# Fitting a helical minibinder to an HD-GYP domain

The site on this HD-GYP domain-containing protein from the Terrabacteria group is a long, mostly helical surface on which aliphatic and aromatic side chains lie among charged ones. A binder has to cover the nonpolar stretches while accommodating the charges beside them. Our starting point was a 75-residue minibinder that laid two helices against it.

Target sequence: MNRYRKLHESRRELEVAYDALQRAYDTTIVGWSRALDLRDQETEGHSQRVTEMTIRMAQAVGLSEADIIHVRRGALLHDIGKLGIPDAILHKPGPLSDEEWVIMRKHPEYAYEWLVPIEYLRPALDIPYNHHERWDGGGYPRKLAGTAIPLAARMFALADVWDALRSDRPYRKGWPIARVKEHIAGLSGSHFDPDLAPIFLTLHEDDV

Starting binder: MLKDVKSMFKISRKILNRVLRAGKKFKKNGNPGDKKRFKKFISVMAEAYKEQYGIVKTLIRIKKDIKELKEEEEE

Computed backbone of the complex, before any changes:
Amino acid sequence: MNRYRKLHESRRELEVAYDALQRAYDTTIVGWSRALDLRDQETEGHSQRVTEMTIRMAQAVGLSEADIIHVRRGALLHDIGKLGIPDAILHKPGPLSDEEWVIMRKHPEYAYEWLVPIEYLRPALDIPYNHHERWDGGGYPRKLAGTAIPLAARMFALADVWDALRSDRPYRKGWPIARVKEHIAGLSGSHFDPDLAPIFLTLHEDDV
Amino acid sequence: MLKDVKSMFKISRKILNRVLRAGKKFKKNGNPGDKKRFKKFISVMAEAYKEQYGIVKTLIRIKKDIKELKEEEEE
């Protein structure tokens, strides 16, 4: 009886400590995401906005709350592999050369390499590894096509392009919402999953 | 668990090194808001590592206690 109570209490304490560790890890990856946005000279809040849009897609297609946790983590870390890209390439003011693109295209592979040893993050790798794959197979790093691309990465691609086009850049103002909608619709079946692009656009139907 | 904490620390260090290069640039002609975000990043990362390390030590203790209780039952 006394030993049984101690064992039960220890198992409960273990569960509480594990949950605390998960939250501490999540705090860390939020910090990483913010630092990456700063280093990459993205608009403030880029990673958070893209993450929230991707979560809305995941909910719309019926992913469980457990799966959505991993989608969130993956979306926050999608560009972590850019830490391996030299600043001269990452911040080049003009177009990258072919040789520089060979280097830049490695960042999804760097993300995979660095994150896969971390058991906590392993279920979240779909987006960091695959977020540059295109539905038509013209992407990278593996040129996956169609449903060979993980669902999370297919959803993320829509949110990433939406945010990139809506955001002001030093050389151009962000596009009006109607123009971004037309652009995404035009790439349904080529860049984007043709079943997901209409769903994404439906989630933004109240936006002007 | 300790492996994950160490791996996450290595990534945090990698990010810190790259942000420090940017911080040197910011010191000369940087945006004051970027300097504030840099300092906050360092503080947040240091606190997160300390917390994770402490939790892992607690988990190791609890797992040892559970193992000892099970061994007492077998004896």

All structures and effects on binding described here were computed, not measured in a laboratory.

## Step 1: R61->K and E72->S

Binder R61 and E72 formed salt bridges with target E13 and R3, respectively. With R61->K and E72->S in place, predicted binding was about the same as for the starting design, which was retained. K61 made no lasting contact and S72 only grazed target R3, suggesting that these bridges contributed little.

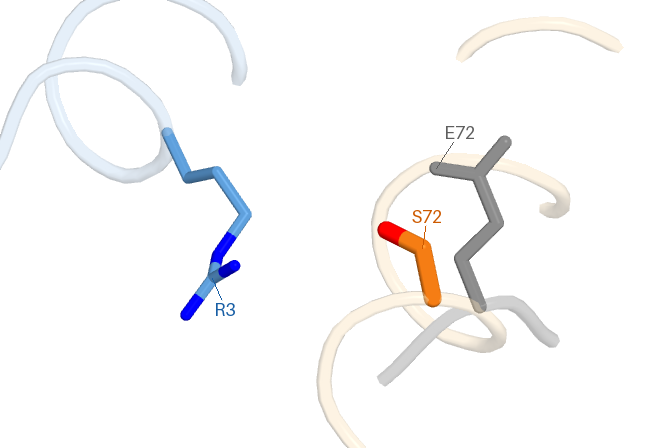
E72->S beside target R3, with the old side chain gray, the new one orange and the target blue. Throughout, dashed lines are the polar contacts of just the one model drawn; the text goes by what most predictions agree on, which may be fewer bonds.

## Step 2: F41->M

Binder F41, in the second helix, rested against target A35. Introducing F41->M improved predicted binding, and this became the best design so far. Methionine kept that contact and also reached target R34 and L38, probably because its flexible chain followed the helical surface better than a rigid ring.

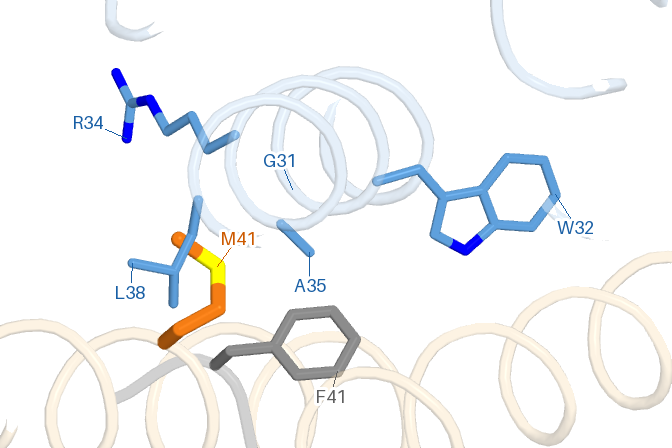
F41->M with target G31, W32, R34, A35 and L38.

## Step 3: M8->F and K14->F

Binder M8 sat among target Y25, T28, W32, I118 and Y120, while K14 brushed L83 and W114. The mutations M8->F and K14->F had no net effect on modelled binding and were set aside. F8 added target I29 and L121, and F14 lay more firmly against the lysine's former partners, but the extra contact brought no evident gain.

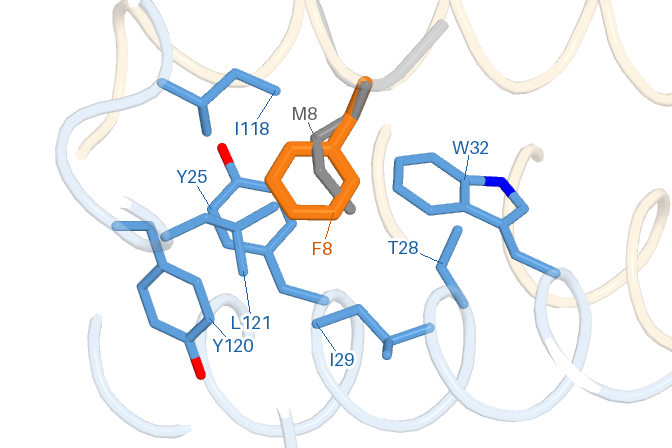
M8->F among target Y25, T28, I29, W32, I118, Y120 and L121.

## Step 4: I15->F

Binder I15, in the first helix, touched target W32 and L83. With I15->F, predicted binding was far weaker than for the best design so far, and the mutation was not kept. The ring additionally reached target A35 and L36, but binder M41, Q52 and L59 lost contacts with target R34, Y25 and Y18. Perhaps, in this version of the binder, making room for it displaced the second helix.

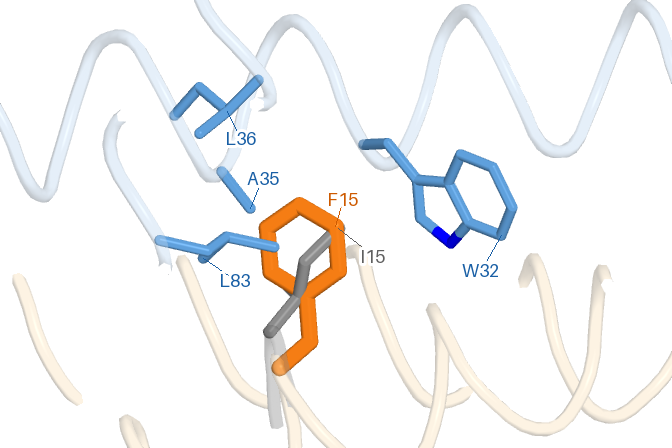
I15->F with target W32, A35, L36 and L83.

## Step 5: I15->V, R61->Y, I66->F and K70->Q

Binder I15 touched target W32 and L83, R61 paired with E13, I66 lay against L7, S10, R11 and L14, and K70 sat by L7 and R11. Together, I15->V, R61->Y, I66->F and K70->Q severely impaired predicted binding and were discarded. V15 kept its partners, but the other new residues made no sustained contact. Losing the grip of I66 was a plausible cause, though not an isolated one.

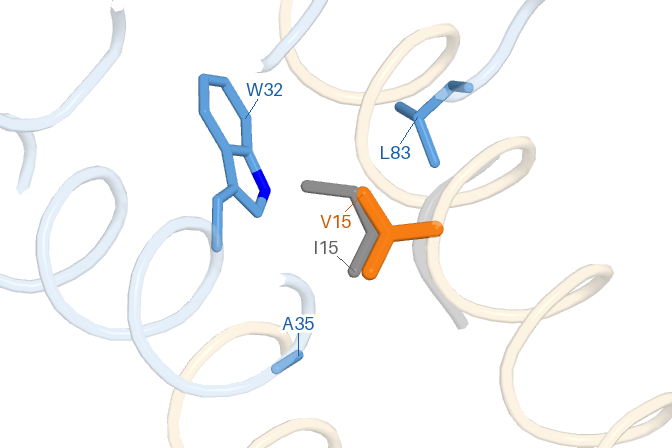
I15->V with target W32, A35 and L83.

## Step 6: F26->L, F38->I, Q52->N and I55->L

Binder F26 and, marginally, F38 touched target L38. Binder Q52 lay against target Y25 and hydrogen-bonded to T28, while I55 covered A20 and L21. Making F26->L, F38->I, Q52->N and I55->L caused a large drop in computed binding, and the set was dropped. The binder could not be placed reliably, leaving no contacts from which to assign a cause.

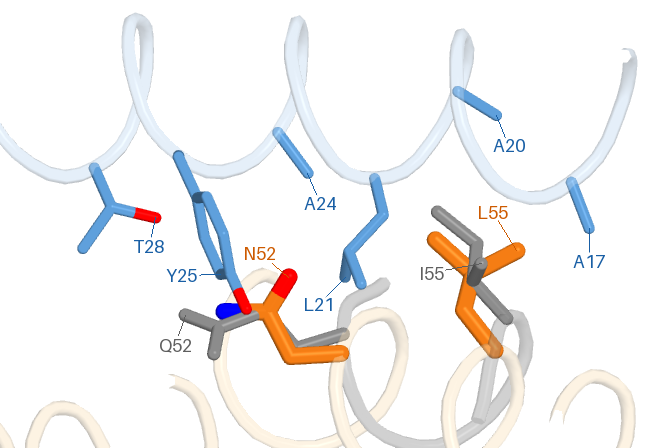
I55->L and Q52->N with target A17, A20, L21, A24, Y25 and T28.

## Step 7: K40->E

Binder K40 had no persistent partner on the target. With K40->E, predicted binding was weaker than for the best design so far, so lysine stayed. Glutamate found no partner either. Repulsion from target E44, which paired with K40 in some other models, might have contributed, but the contacts did not establish this.

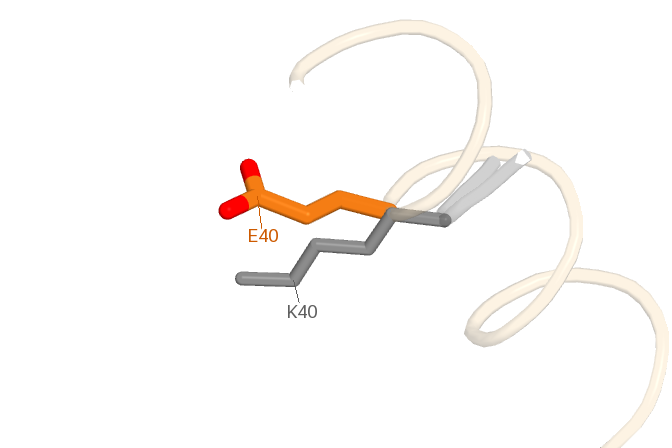
K40->E, with no target residue close enough to be drawn.

## Step 8: M8->F, S12->N, A22->F and A48->L

Binder M8 occupied the patch around target Y25, W32 and I118, S12 hydrogen-bonded to W32, A48 touched T28, and A22 had no steady partner. Introducing M8->F, S12->N, A22->F and A48->L improved predicted binding, and all were carried forward.

F8 added target I29 while losing Y120, N12 kept the hydrogen bond and leaned against W32, F22 reached H91, and L48 covered G31 and W32. Binder K40 also paired with target E44. Fuller enclosure of the tryptophan could explain the gain, but no mutation could be credited alone, and M8->F had already appeared in a neutral pair.

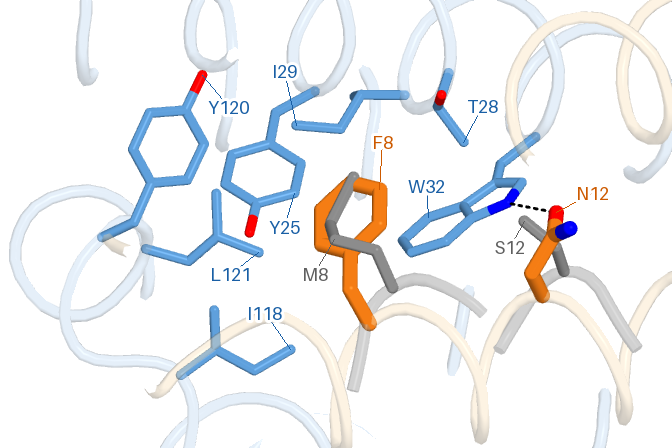
M8->F and S12->N with target Y25, T28, I29, W32 and I118.

## Step 9: L48->V and I62->L

Binder L48 covered target G31 and W32, and I62 lay along L14, A17, Y18 and L21. The mutations L48->V and I62->L sharply reduced modelled binding and were rejected. Valine only skimmed target T28 and W32, while L62 shifted toward E13 and lost Y18 and L21. Either loss of nonpolar contact could have been responsible.

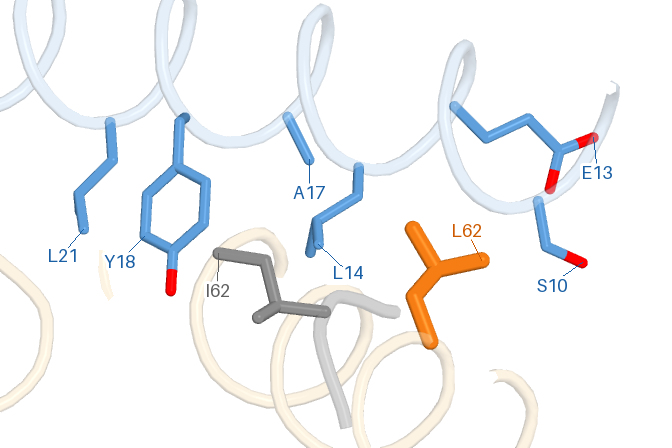
I62->L with target E13, L14, A17, Y18 and L21.

## Step 10: I11->V and D65->I

Binder I11 touched target W32 and W114, while D65 lay against L14, near the like charge of E13. With I11->V and D65->I, predicted binding matched that of the best design so far, which stood. V11 kept only target W32, and I65 contacted E13 and L14. Removing the repulsion may have offset the lost contact, or neither mattered much.

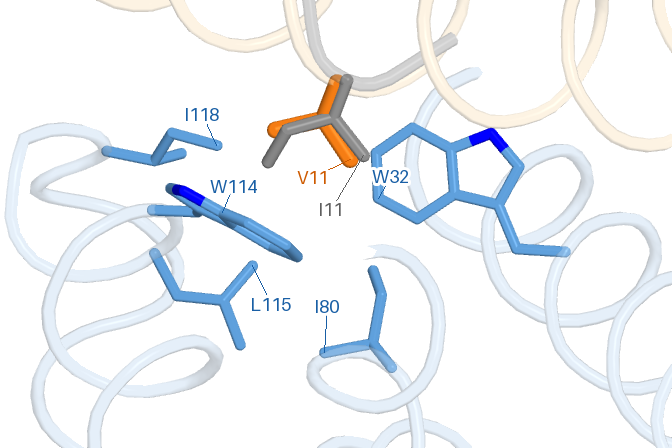
I11->V with target W32, I80, W114, L115 and I118.

## Step 11: F38->M

Binder F38 had no regular contact with the target at this stage. Introducing F38->M left predicted binding essentially unchanged, and it was not adopted. Methionine also stayed clear of the target, consistent with a position outside the main interface.

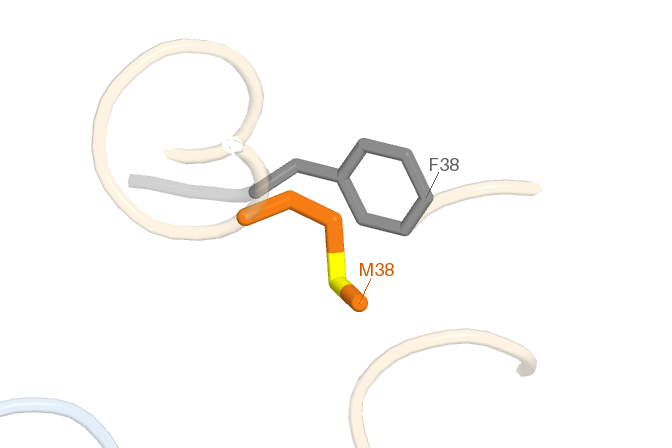
F38->M, with no target residue near enough to be shown.

## Step 12: D4->E, I11->Y, E51->L and E73->L

Binder D4 hydrogen-bonded to the backbone of target E119 and Y120, and I11 touched W32 and W114. Binder E51 rested on target T27, while E73 engaged R3 and R11. After D4->E, I11->Y, E51->L and E73->L, computed binding fell steeply, and the set was abandoned. No dependable binding pose emerged. Tyrosine may have crowded the tryptophans, or the longer glutamate upset the backbone hydrogen bonds, but both were conjectures.

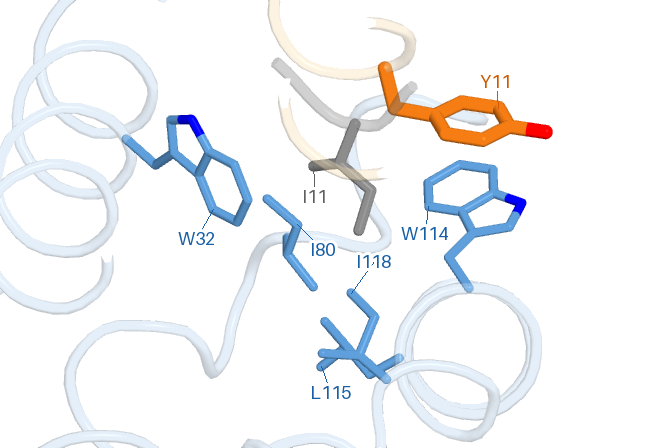
I11->Y, laid onto the earlier design's pose, with target W32, I80, W114, L115 and I118.

## Step 13: R18->K and I55->M

Binder R18 hydrogen-bonded to the backbone of target L83 and I85 and paired with D87, close to the positive R39. Binder I55 touched target L21, A24 and Y25. With R18->K and I55->M, predicted binding was stronger, giving a new best design so far. K18 gave up those polar bonds and lay against target R39 and L83, while M55 extended to T28. Binder F8, V44 and L48 also gained contacts, so closer overall packing may have outweighed the lost bonds.

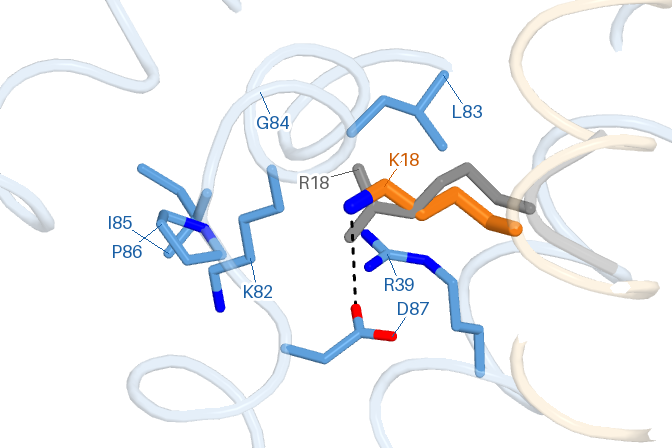
R18->K with target R39, L83, I85 and D87.

## Step 14: I15->F and D65->N

Binder I15 still touched target W32 and L83, and D65 lay against L14 near E13. Introducing I15->F and D65->N improved predicted binding, and both were kept. F15 again added target A35 and L36, while N65 retained L14 without the charge repulsion.

The same ring had been very costly in step 4. Intervening mutations, including those at nearby binder positions 12 and 18, may have let it settle, or D65->N may have supplied the gain. Its new contacts alone could not explain the reversal.

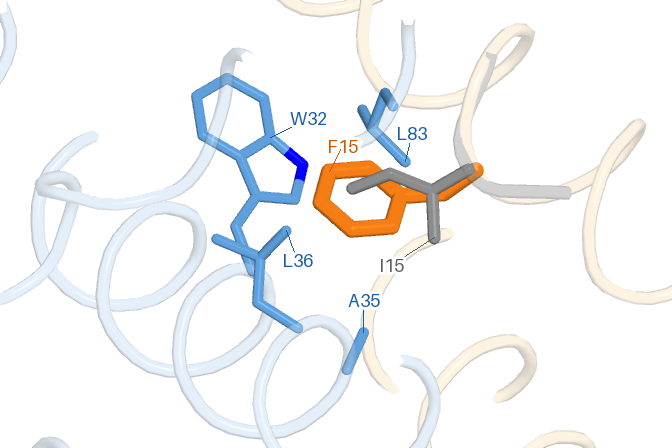
I15->F with target W32, A35, L36 and L83.

## Step 15: I11->L and V44->I

Binder I11 now touched target W32 and I80, and V44 lay against G31, R34 and A35. The mutations I11->L and V44->I greatly weakened modelled binding and were not retained. L11 added target W114 and I44 kept the same partners, so the contacts offered little explanation. Altered branching or extra bulk may have strained a close fit.

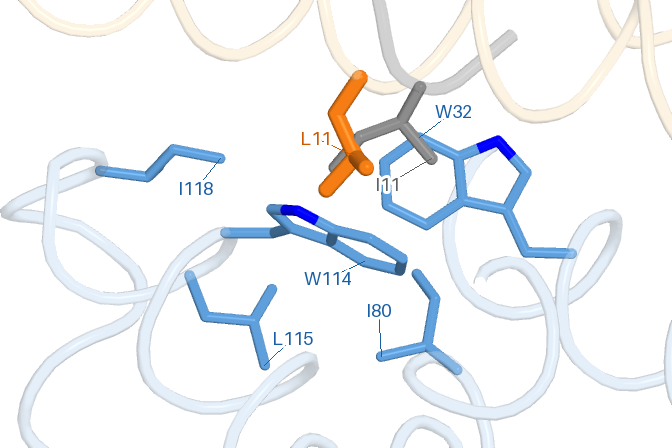
I11->L with target W32, I80, W114, L115 and I118.

## The final design

The design from step 14 was the best overall, with a confidently modelled interface and far stronger predicted binding than the start. It carried M8->F, S12->N, I15->F, R18->K, A22->F, F41->M, A48->L, I55->M and D65->N.

Final binder: MLKDVKSFFKINRKFLNKVLRFGKKFKKNGNPGDKKRFKKMISVMAELYKEQYGMVKTLIRIKKNIKELKEEEEE

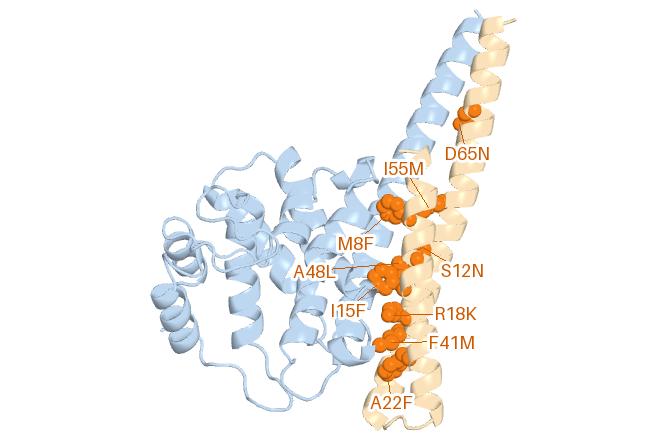
The final complex, with the target pale blue, the binder pale orange and side chains that differ from the start as orange spheres.

## What this target wants

The predictions favored a nonpolar enclosure of target W32 by binder F8, I11, F15 and L48, with N12 supplying a hydrogen bond, although F15 succeeded only in the later context. Along the second helix, they favored flexible methionines at 41 and 55, compact V44 against target G31 and A35, and isoleucines at 62 and 66 near target L14. At the edges, the best model kept binder D4 bonded to the target backbone, K40 paired with target E44, K18 paired with D87, and neutral N65 near E13.

The computed results argued against an acid at binder position 40 and, less directly because other mutations accompanied them, against leucine or tyrosine at 11, isoleucine at 44, valine at 48, leucine at 62 and phenylalanine at 66. The starting salt bridges at 61 and 72 appeared dispensable. Added contact was no guarantee of better predicted binding, which seemed to depend on both helices fitting at once.